# Point mutations in a minibinder modelled against an Acidobacteriota GTPase

Target, a GTPase from an Acidobacteriota bacterium (possibly a single domain of it): MFNQLLESITNKVEGTLGAIVMGMDGISIEKRLPAGDTNIEAMAAEYTSLLKASSTAAQEIGQGPLEELIVSTDSSLITIRMITPEYFLLLLLNKDGNLGRARFELKKAKHVLARELVI

Starting minibinder, 73 residues: HGLNLPPDELYEIIKAAAANKDALKAASPEVRREAIDVLRRVAEAEGKTPEDEKKLKRIRRLARIFIKILENQ

Structure prediction before any mutation:
């Protein structure tokens, strides 16, 4: 179910440090850390405020719903895809990670996860 | 029939299920079924006001998600 999908993503995307499905209220549905001990739940929860602000900004300028958010720091890449208005999928990559593949895999995963989260 | 609790208290039940998800998945079938029964009652909760009902829509959906997680191991 969720764990198998996250396992598939983390295996297919080079440079993945972790993946998580989380609600905009901070509720963690499922996570996967292929290696390491990153507190991905705490990290993802911090991004809920930014996702809310970004979604509000897009709505205010008539651009429609937010689809994805990408954050680049000097140490990592974070790519977030909205699954539904209430849930998102976050992938944490090292700086050399394959962002293009990550965005593709998250877009595919959105369709599967949306069905699991809407019912 | 569902639990007769305010939405904020029903949400605390959801947070407890989320925090204990892995322990519940590993638990005995009886403990897991008891947790599912509680979540099922949350999924059936009804609000007294339109404002409460809006909050309950998300809470009920979350309850159903965690029921699926616990049933499907």
């Amino acid at each position: 179910m969720f764990n198998q999908l996250l396992e598939s993503i983390t295996n297919k995307v080079e440079g993945t440090l972790g993946a998580i499905v989380m609600g905009m209220d901070g509720i963690s549905i499922e996570k996967r850390l292929p290696a390491g001990d990153t507190n991905i739940e705490a990290m993802a929860a911090e991004y809920t405020s930014l996702l809310k602000a970004s979604s509000t900004a897009a709505q205010e300028i008539g651009q429609g719903p937010l689809e994805e958010l990408i954050v680049s720091t000097d140490s990592s890449l974070i790519t977030i895809r909205m699954i539904t208005p209430e849930y998102f999928l976050l992938l944490l990559l090292n700086k050399d990670g394959n962002l293009g593949r990550a965005r593709f895999e998250l877009k595919k995963a959105k369709h599967v996860l949306a069905r699991e989260l809407v019912i | 029939h569902g639990l007769n609790l305010p939405p904020d208290e029903l949400y605390e039940i959801i947070k407890a299920a989320a925090a204990n998800k892995d322990a519940l998945k590993a638990a005995s079938p009886e403990v897991r079924r008891e947790a599912i029964d509680v979540l099922r009652r949350v999924a059936e909760a009804e609000g007294k006001t339109p404002e409460d009902e809006k909050k309950l829509k998300r809470i009920r959906r979350l309850a159903r998600i965690f029921i699926k997680i616990l049933e499907n191991q």

The site comprised the target's N-terminus, its segment from Gly23 to Glu30, Glu86 and Tyr87, and its C-terminal end from Glu116 to Ile119. It mixed hydrophobic and acidic side chains, and the binder faced it with helices 1 and 3. Binding was never measured; all structures and effects described here were computed by structure prediction.

Each step introduced a binder mutation into the parent, the best design up to that point. Target residues are labelled as such, and all others belong to the binder.

## 1. p.Lys68Ser

With p.Lys68Ser, predicted binding was essentially unchanged. Lys68, in helix 3, had formed a salt bridge with target Glu116, whereas the short serine only grazed target Met1. The bridge apparently contributed little in this design, as is common for ion pairs near solvent. The starting design remained the parent.

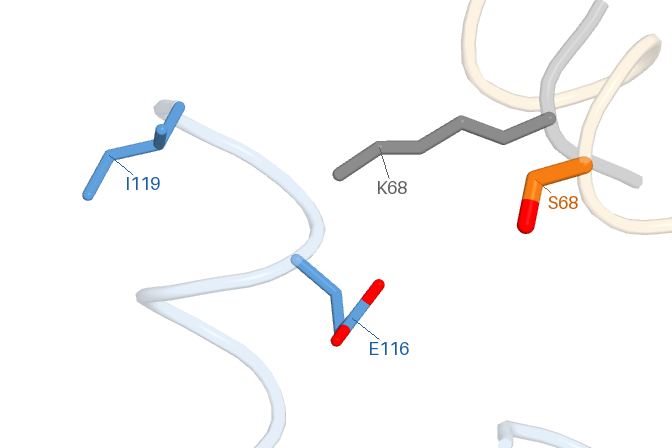
p.Lys68Ser beside target Glu116 and Ile119, with the old side chain in gray, the new one in orange and target residues in blue. The close-ups each come from a single predicted structure, whose polar contacts are dashed; the text goes by what most predictions agree on, which may be fewer bonds.

## 2. p.Ala18Leu

The p.Ala18Leu mutation reduced predicted binding. Ala18, in helix 1, had rested against target Ile27, but the leucine variant could not be placed on the target with confidence. A space suited to a methyl group may have been too tight for leucine. Alanine was retained.

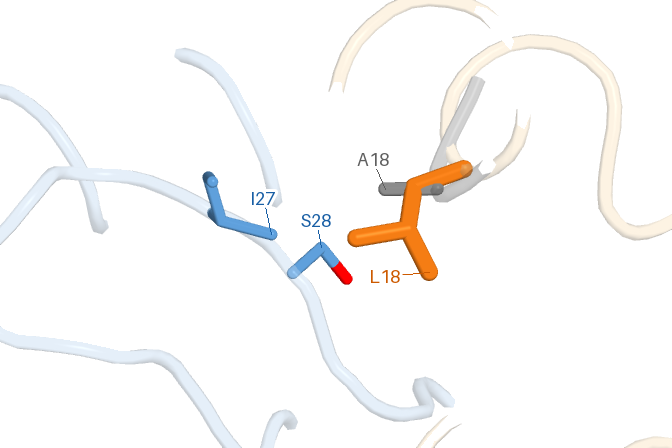
p.Ala18Leu with target Ile27 and Ser28.

## 3. p.Ile69Lys

Predicted binding was reduced by p.Ile69Lys. Ile69, in helix 3, had made only glancing contact with target Met1 and Ile29, yet the lysine variant had no reliable pose. A charge was probably unwelcome among these nonpolar neighbors, and the mutation was discarded.

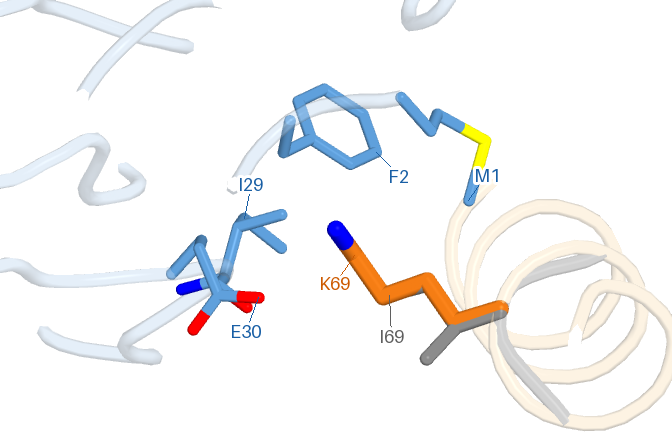
The p.Ile69Lys variant laid onto the parent's pose, with target Met1, Phe2, Ile29 and Glu30.

## 4. p.Asn72Val

The p.Asn72Val mutation left predicted binding about the same. Both asparagine and valine merely brushed target Met1 from the end of helix 3, so the added hydrophobicity seemed to find little to bury. The parent was kept.

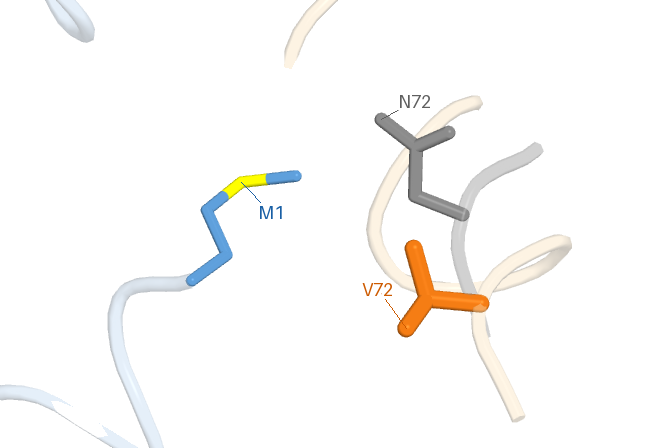
p.Asn72Val next to target Met1.

## 5. p.Arg61Asn

With p.Arg61Asn, predicted binding was greatly improved. Arg61, in helix 3, had lain against target Val118. Asparagine instead formed hydrogen bonds with target Tyr87 and the backbone of target Leu117 and Ile119. Nearby, Arg64 gained packing and a backbone hydrogen bond with target Ile119, although Asp22 came close to the like-charged target Glu30.

A short amide, able both to donate and to accept hydrogen bonds, plausibly let the helix settle against the target's C-terminus. This variant became the parent.

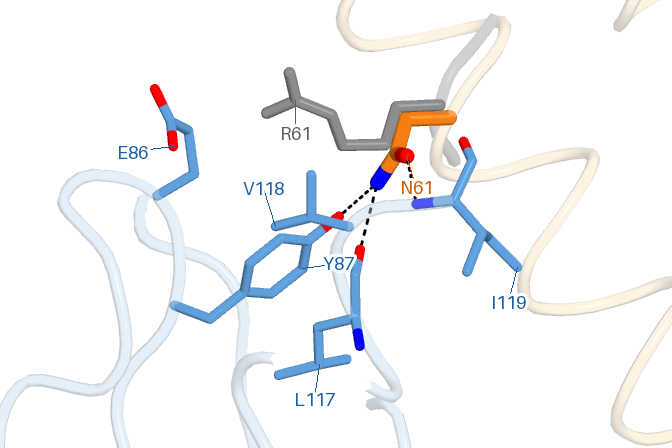
p.Arg61Asn among target Glu86, Tyr87, Leu117, Val118 and Ile119.

## 6. p.Tyr11Glu

Predicted binding was sharply reduced by p.Tyr11Glu. Tyr11, in helix 1, had covered target Asp25 and Ile27 and hydrogen-bonded to the aspartate. Glutamate lost these contacts and set a negative charge beside target Asp25, so repulsion probably compounded the loss of packing. It was not carried forward.

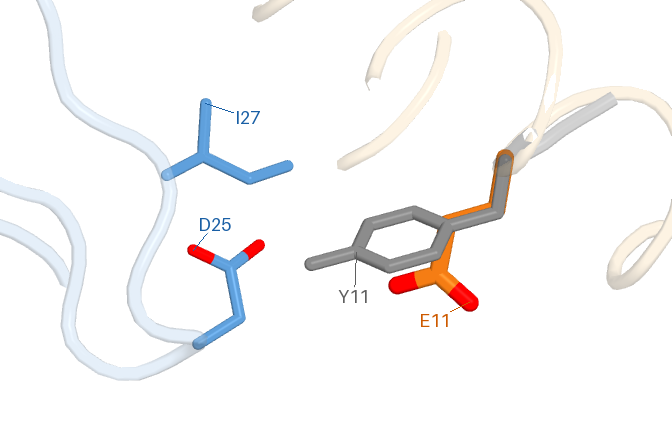
p.Tyr11Glu with target Asp25 and Ile27.

## 7. p.Lys68Glu

The charge reversal p.Lys68Glu reduced predicted binding. In this parent, Lys68 paired with target Glu116 and also leaned on target Ile119, whereas glutamate only brought like charges together. Since serine had been tolerated in the starting design, repulsion was a likelier cause than the missing salt bridge. Lysine stayed.

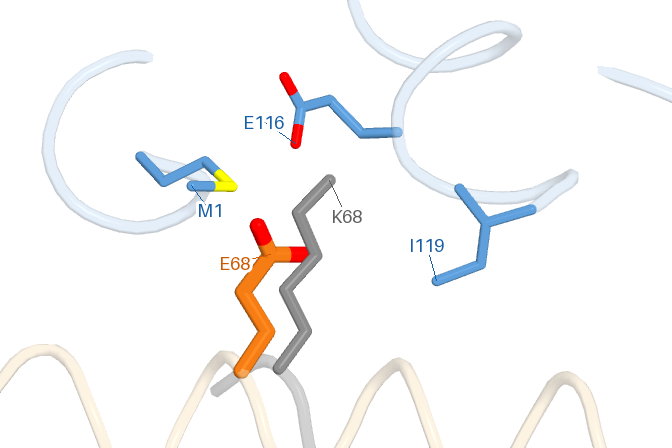
p.Lys68Glu near target Met1, Glu116 and Ile119.

## 8. p.Ile69Val

Shortening a side chain by p.Ile69Val reduced predicted binding. Ile69 now sat against target Phe2, and so did valine, leaving no clear explanation in the contacts. Together with the lysine result, this suggested a preference for a nonpolar side chain of isoleucine's size, and Ile69 was kept.

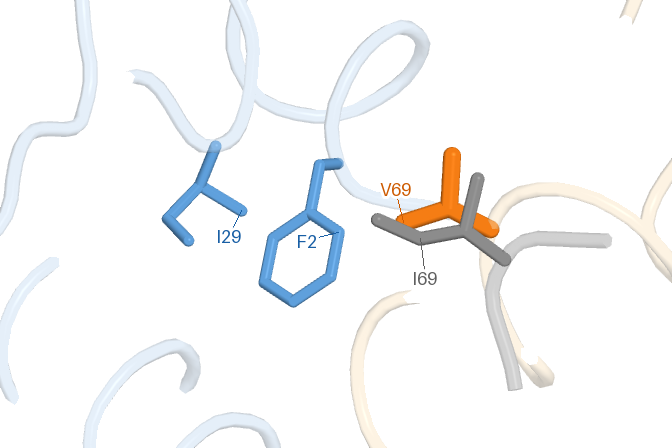
p.Ile69Val with target Phe2 and Ile29.

## 9. p.Lys21Gln

Predicted binding was effectively unchanged by p.Lys21Gln. This helix 1 position traded a salt bridge with target Glu30 for a hydrogen bond to the backbone of target Ile29. Asp22 moved away from target Glu30 and paired with target Lys31, while Ile69 gained contact with target Ile29. The gains and the loss appeared to cancel, and the parent stood.

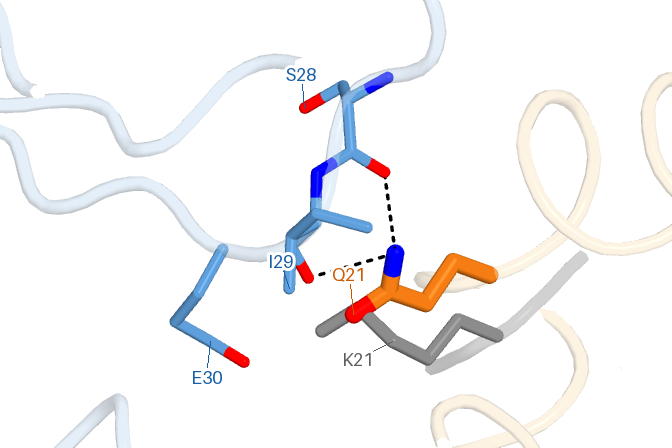
p.Lys21Gln alongside target Ser28, Ile29 and Glu30.

## 10. p.Lys21Ile

With p.Lys21Ile, predicted binding was reduced. Isoleucine gave up the salt bridge to target Glu30 and found no lasting contact, although Asp22 again moved clear of that glutamate. Unlike glutamine, it could offer no side-chain hydrogen bond in exchange, which may explain the difference. The mutation was dropped.

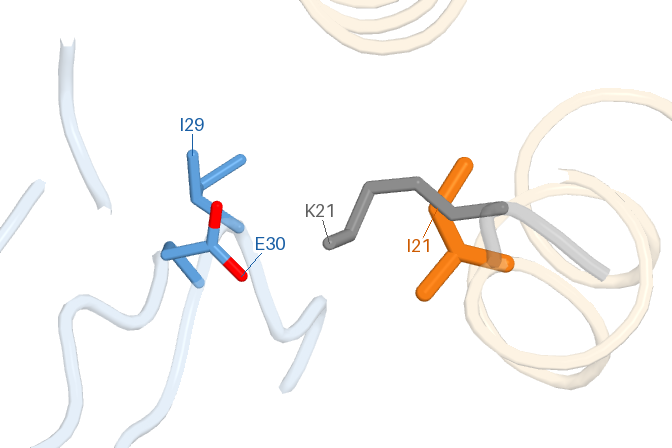
p.Lys21Ile with target Ile29 and Glu30.

## 11. p.Tyr11Ala

Truncation by p.Tyr11Ala reduced predicted binding. Alanine made no consistent contact where tyrosine had spanned target Asp25 and Ile27. The penalty was smaller than with glutamate, as expected if the ring's contacts were lost without adding repulsion. The parent was retained.

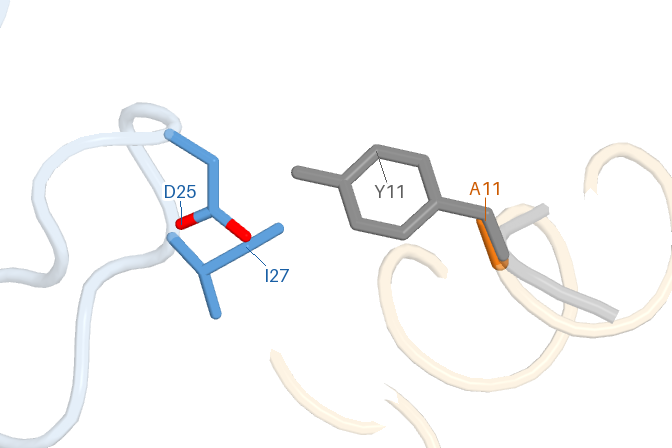
p.Tyr11Ala opposite target Asp25 and Ile27.

## 12. p.Arg64Trp

The p.Arg64Trp mutation made no appreciable difference to predicted binding. Tryptophan preserved the packing of this helix 3 position on target Ile119, but the hydrogen bonds from Arg64 and Asn61 to that residue's backbone disappeared. Either the broad ring compensated or those bonds mattered little. Arginine remained.

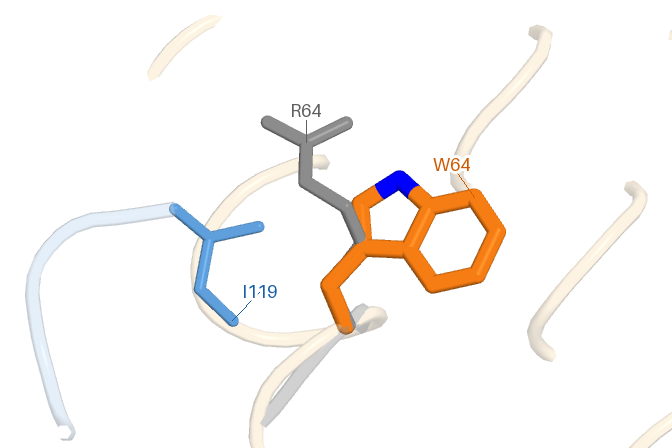
p.Arg64Trp against target Ile119.

## 13. p.Phe66Tyr

Predicted binding was greatly reduced by p.Phe66Tyr. Phe66, in helix 3, had packed against target Ile27 and Ile29. Tyrosine kept the former, lost the latter and hydrogen-bonded to the backbone of target Ser28. Both Asn61 and Ile65 lost contact with target Tyr87, and Asp22 moved away from target Glu30. Accommodating the hydroxyl apparently shifted the binder at a cost the new bond could not repay, and the variant was discarded.

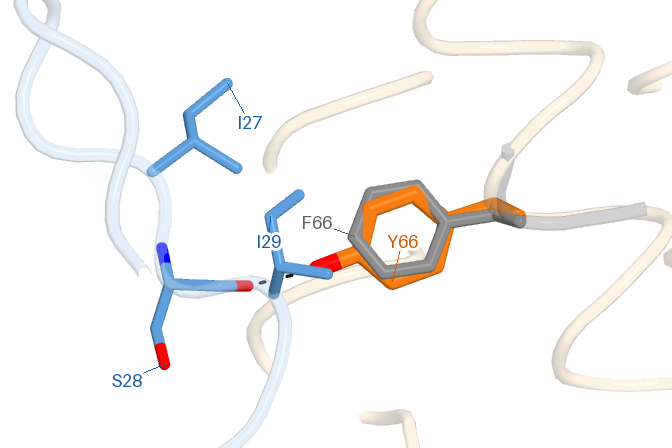
p.Phe66Tyr over target Ile27, Ser28 and Ile29.

## 14. p.Phe66Ala

With p.Phe66Ala, predicted binding was strongly reduced. The ring that had covered target Ile27 and Ile29 was gone, and the model found no dependable arrangement of the complex. The two mutations at this position together suggested a need for a large, wholly nonpolar side chain. Phe66 was retained.

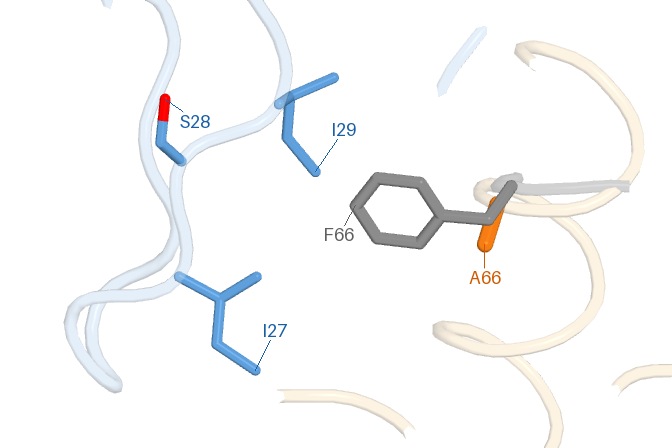
p.Phe66Ala with target Ile27, Ser28 and Ile29.

## 15. p.Tyr11Gln

The p.Tyr11Gln mutation reduced predicted binding. Glutamine maintained a hydrogen bond to target Asp25 but lacked tyrosine's packing against that residue and target Ile27. The hydrogen bond alone was therefore insufficient, which pointed to the ring as the useful feature. The parent did not change.

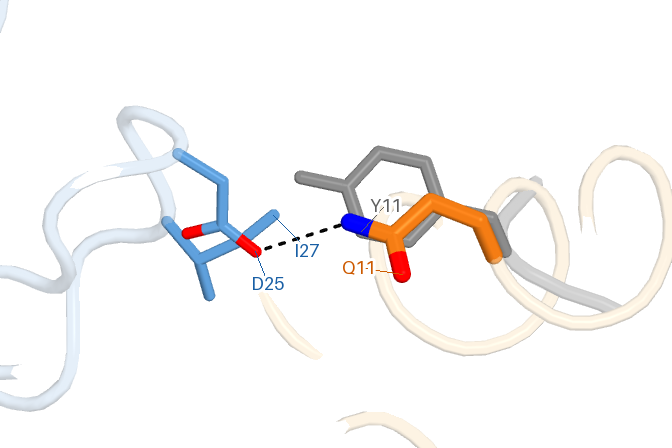
p.Tyr11Gln beside target Asp25 and Ile27.

## 16. p.Lys21Arg

Predicted binding was reduced by p.Lys21Arg. Arginine kept the salt bridge with target Glu30, packed against that residue and added a hydrogen bond to the backbone of target Ile29, while Asp22 drew away from the glutamate. These seemingly favorable changes did not account for the result. Lysine was kept.

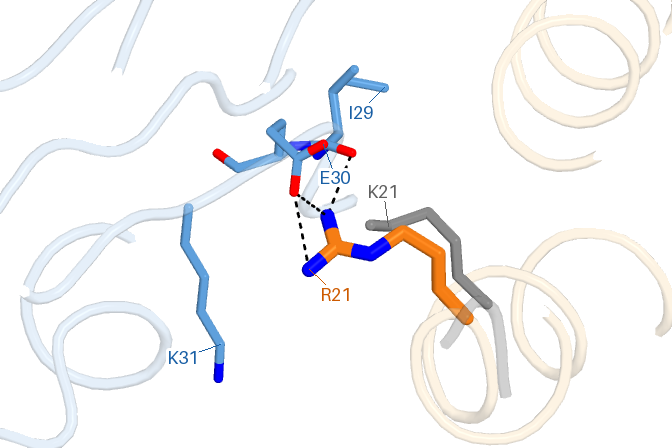
p.Lys21Arg near target Ile29, Glu30 and Lys31.

## 17. p.Leu62Tyr

With p.Leu62Tyr, predicted binding was improved. Leu62, in helix 3, had contacted target Ile27 and Tyr87. Tyrosine kept both, extended the packing to target Asp25 and Ile29, and hydrogen-bonded to the aspartate, although Ile65 lost touch with target Ile119. The larger ring probably filled the space better, with an acidic partner available for its hydroxyl. This variant became the parent.

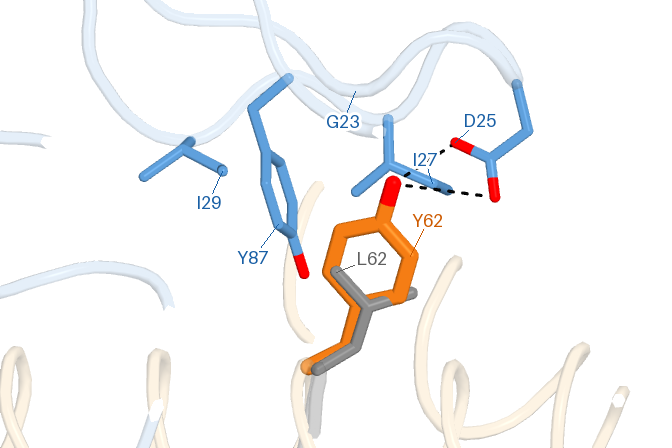
p.Leu62Tyr among target Gly23, Asp25, Ile27, Ile29 and Tyr87.

## 18. p.Tyr11Phe

The p.Tyr11Phe mutation improved predicted binding. Phenylalanine gave up the hydrogen bond to target Asp25 but still covered that residue and target Ile27. New packing appeared between Arg58 and target Glu86, Tyr62 and target Gly23, and Lys68 and target Ile119.

As the glutamine result had suggested, the ring seemed to matter more than the hydroxyl. With Tyr62 and Arg58 already engaging target Asp25, removing the hydroxyl may have allowed a closer fit. The mutation was carried forward.

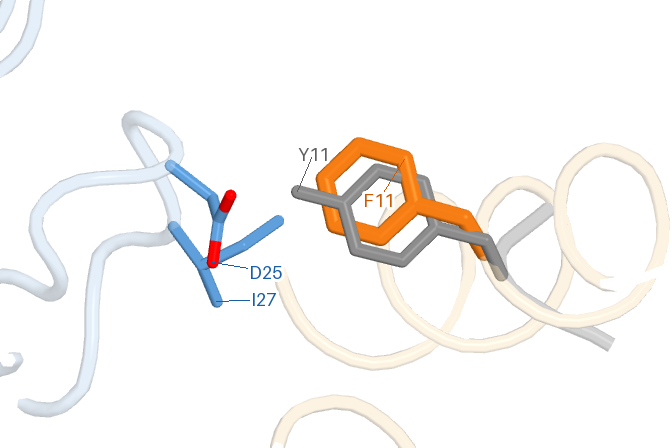
p.Tyr11Phe with target Asp25 and Ile27.

## 19. p.Tyr62Val

Predicted binding was greatly reduced by p.Tyr62Val. Valine only skimmed target Asp25, Ile27 and Tyr87, losing tyrosine's broad packing and its hydrogen bond. The salt bridge from Arg58 to target Asp25 also broke, while Ile65 regained contact with target Ile119. The order of tyrosine, then leucine, then valine suggested that this position rewarded size and reach. Tyr62 was retained.

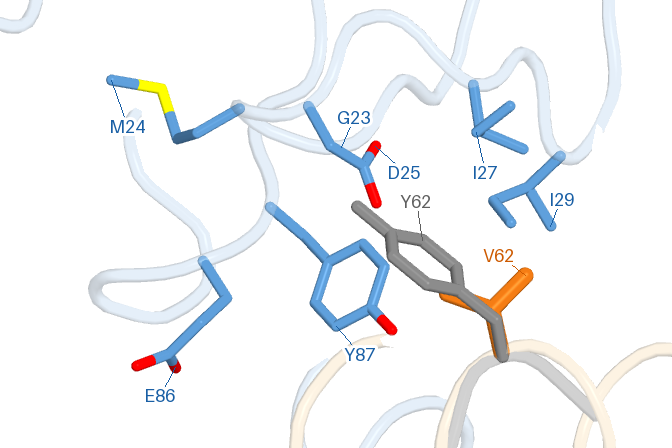
p.Tyr62Val with target Gly23, Met24, Asp25, Ile27, Ile29, Glu86 and Tyr87.

## Final design and the preferences of the site

The best design carried p.Tyr11Phe+p.Arg61Asn+p.Leu62Tyr. Its predicted binding was greatly improved over the start, and its interface was modelled with confidence.

Final sequence: HGLNLPPDELFEIIKAAAANKDALKAASPEVRREAIDVLRRVAEAEGKTPEDEKKLKRIRNYARIFIKILENQ

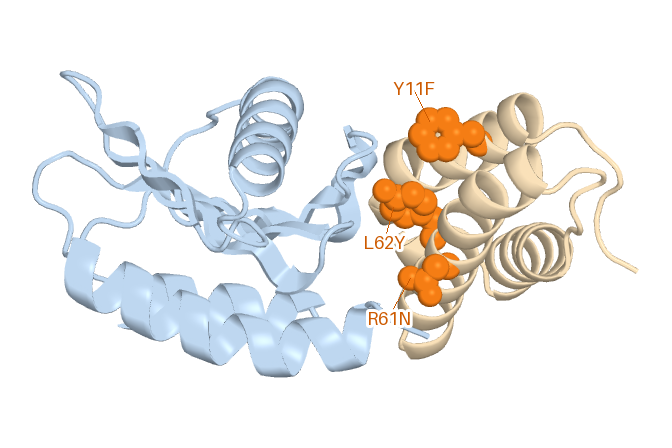
The whole final complex, with the target in pale blue, the binder in pale orange and side chains that differ from the start as orange spheres.

The predictions favored aromatic cover over target Asp25, Ile27 and Ile29: phenylalanine at binder positions 11 and 66, and tyrosine at 62, where the hydroxyl could reach the aspartate. They also favored asparagine at 61, hydrogen-bonding to target Tyr87 and the C-terminal backbone, together with a small residue at 18 and isoleucine at 69 against target Phe2. Ile14 and Lys15 on target Ile27, Arg58 on target Asp25 and Glu86, and Ile65 on target Phe2, Ile29, Tyr87 and Leu117 completed the modelled interface but were not varied.

Other positions were more permissive. Lysine or glutamine served at 21, arginine or tryptophan at 64, and, in the starting design, lysine or serine at 68 and asparagine or valine at 72.

The predictions disfavored acidic side chains facing target Asp25 or Glu116, smaller side chains at 11, 62, 66 or 69, leucine at 18, a hydroxyl at 66, lysine at 69, and isoleucine or arginine at 21. Around target Ile27 and Ile29, they favored preserving close packing over trading it for a hydrogen bond.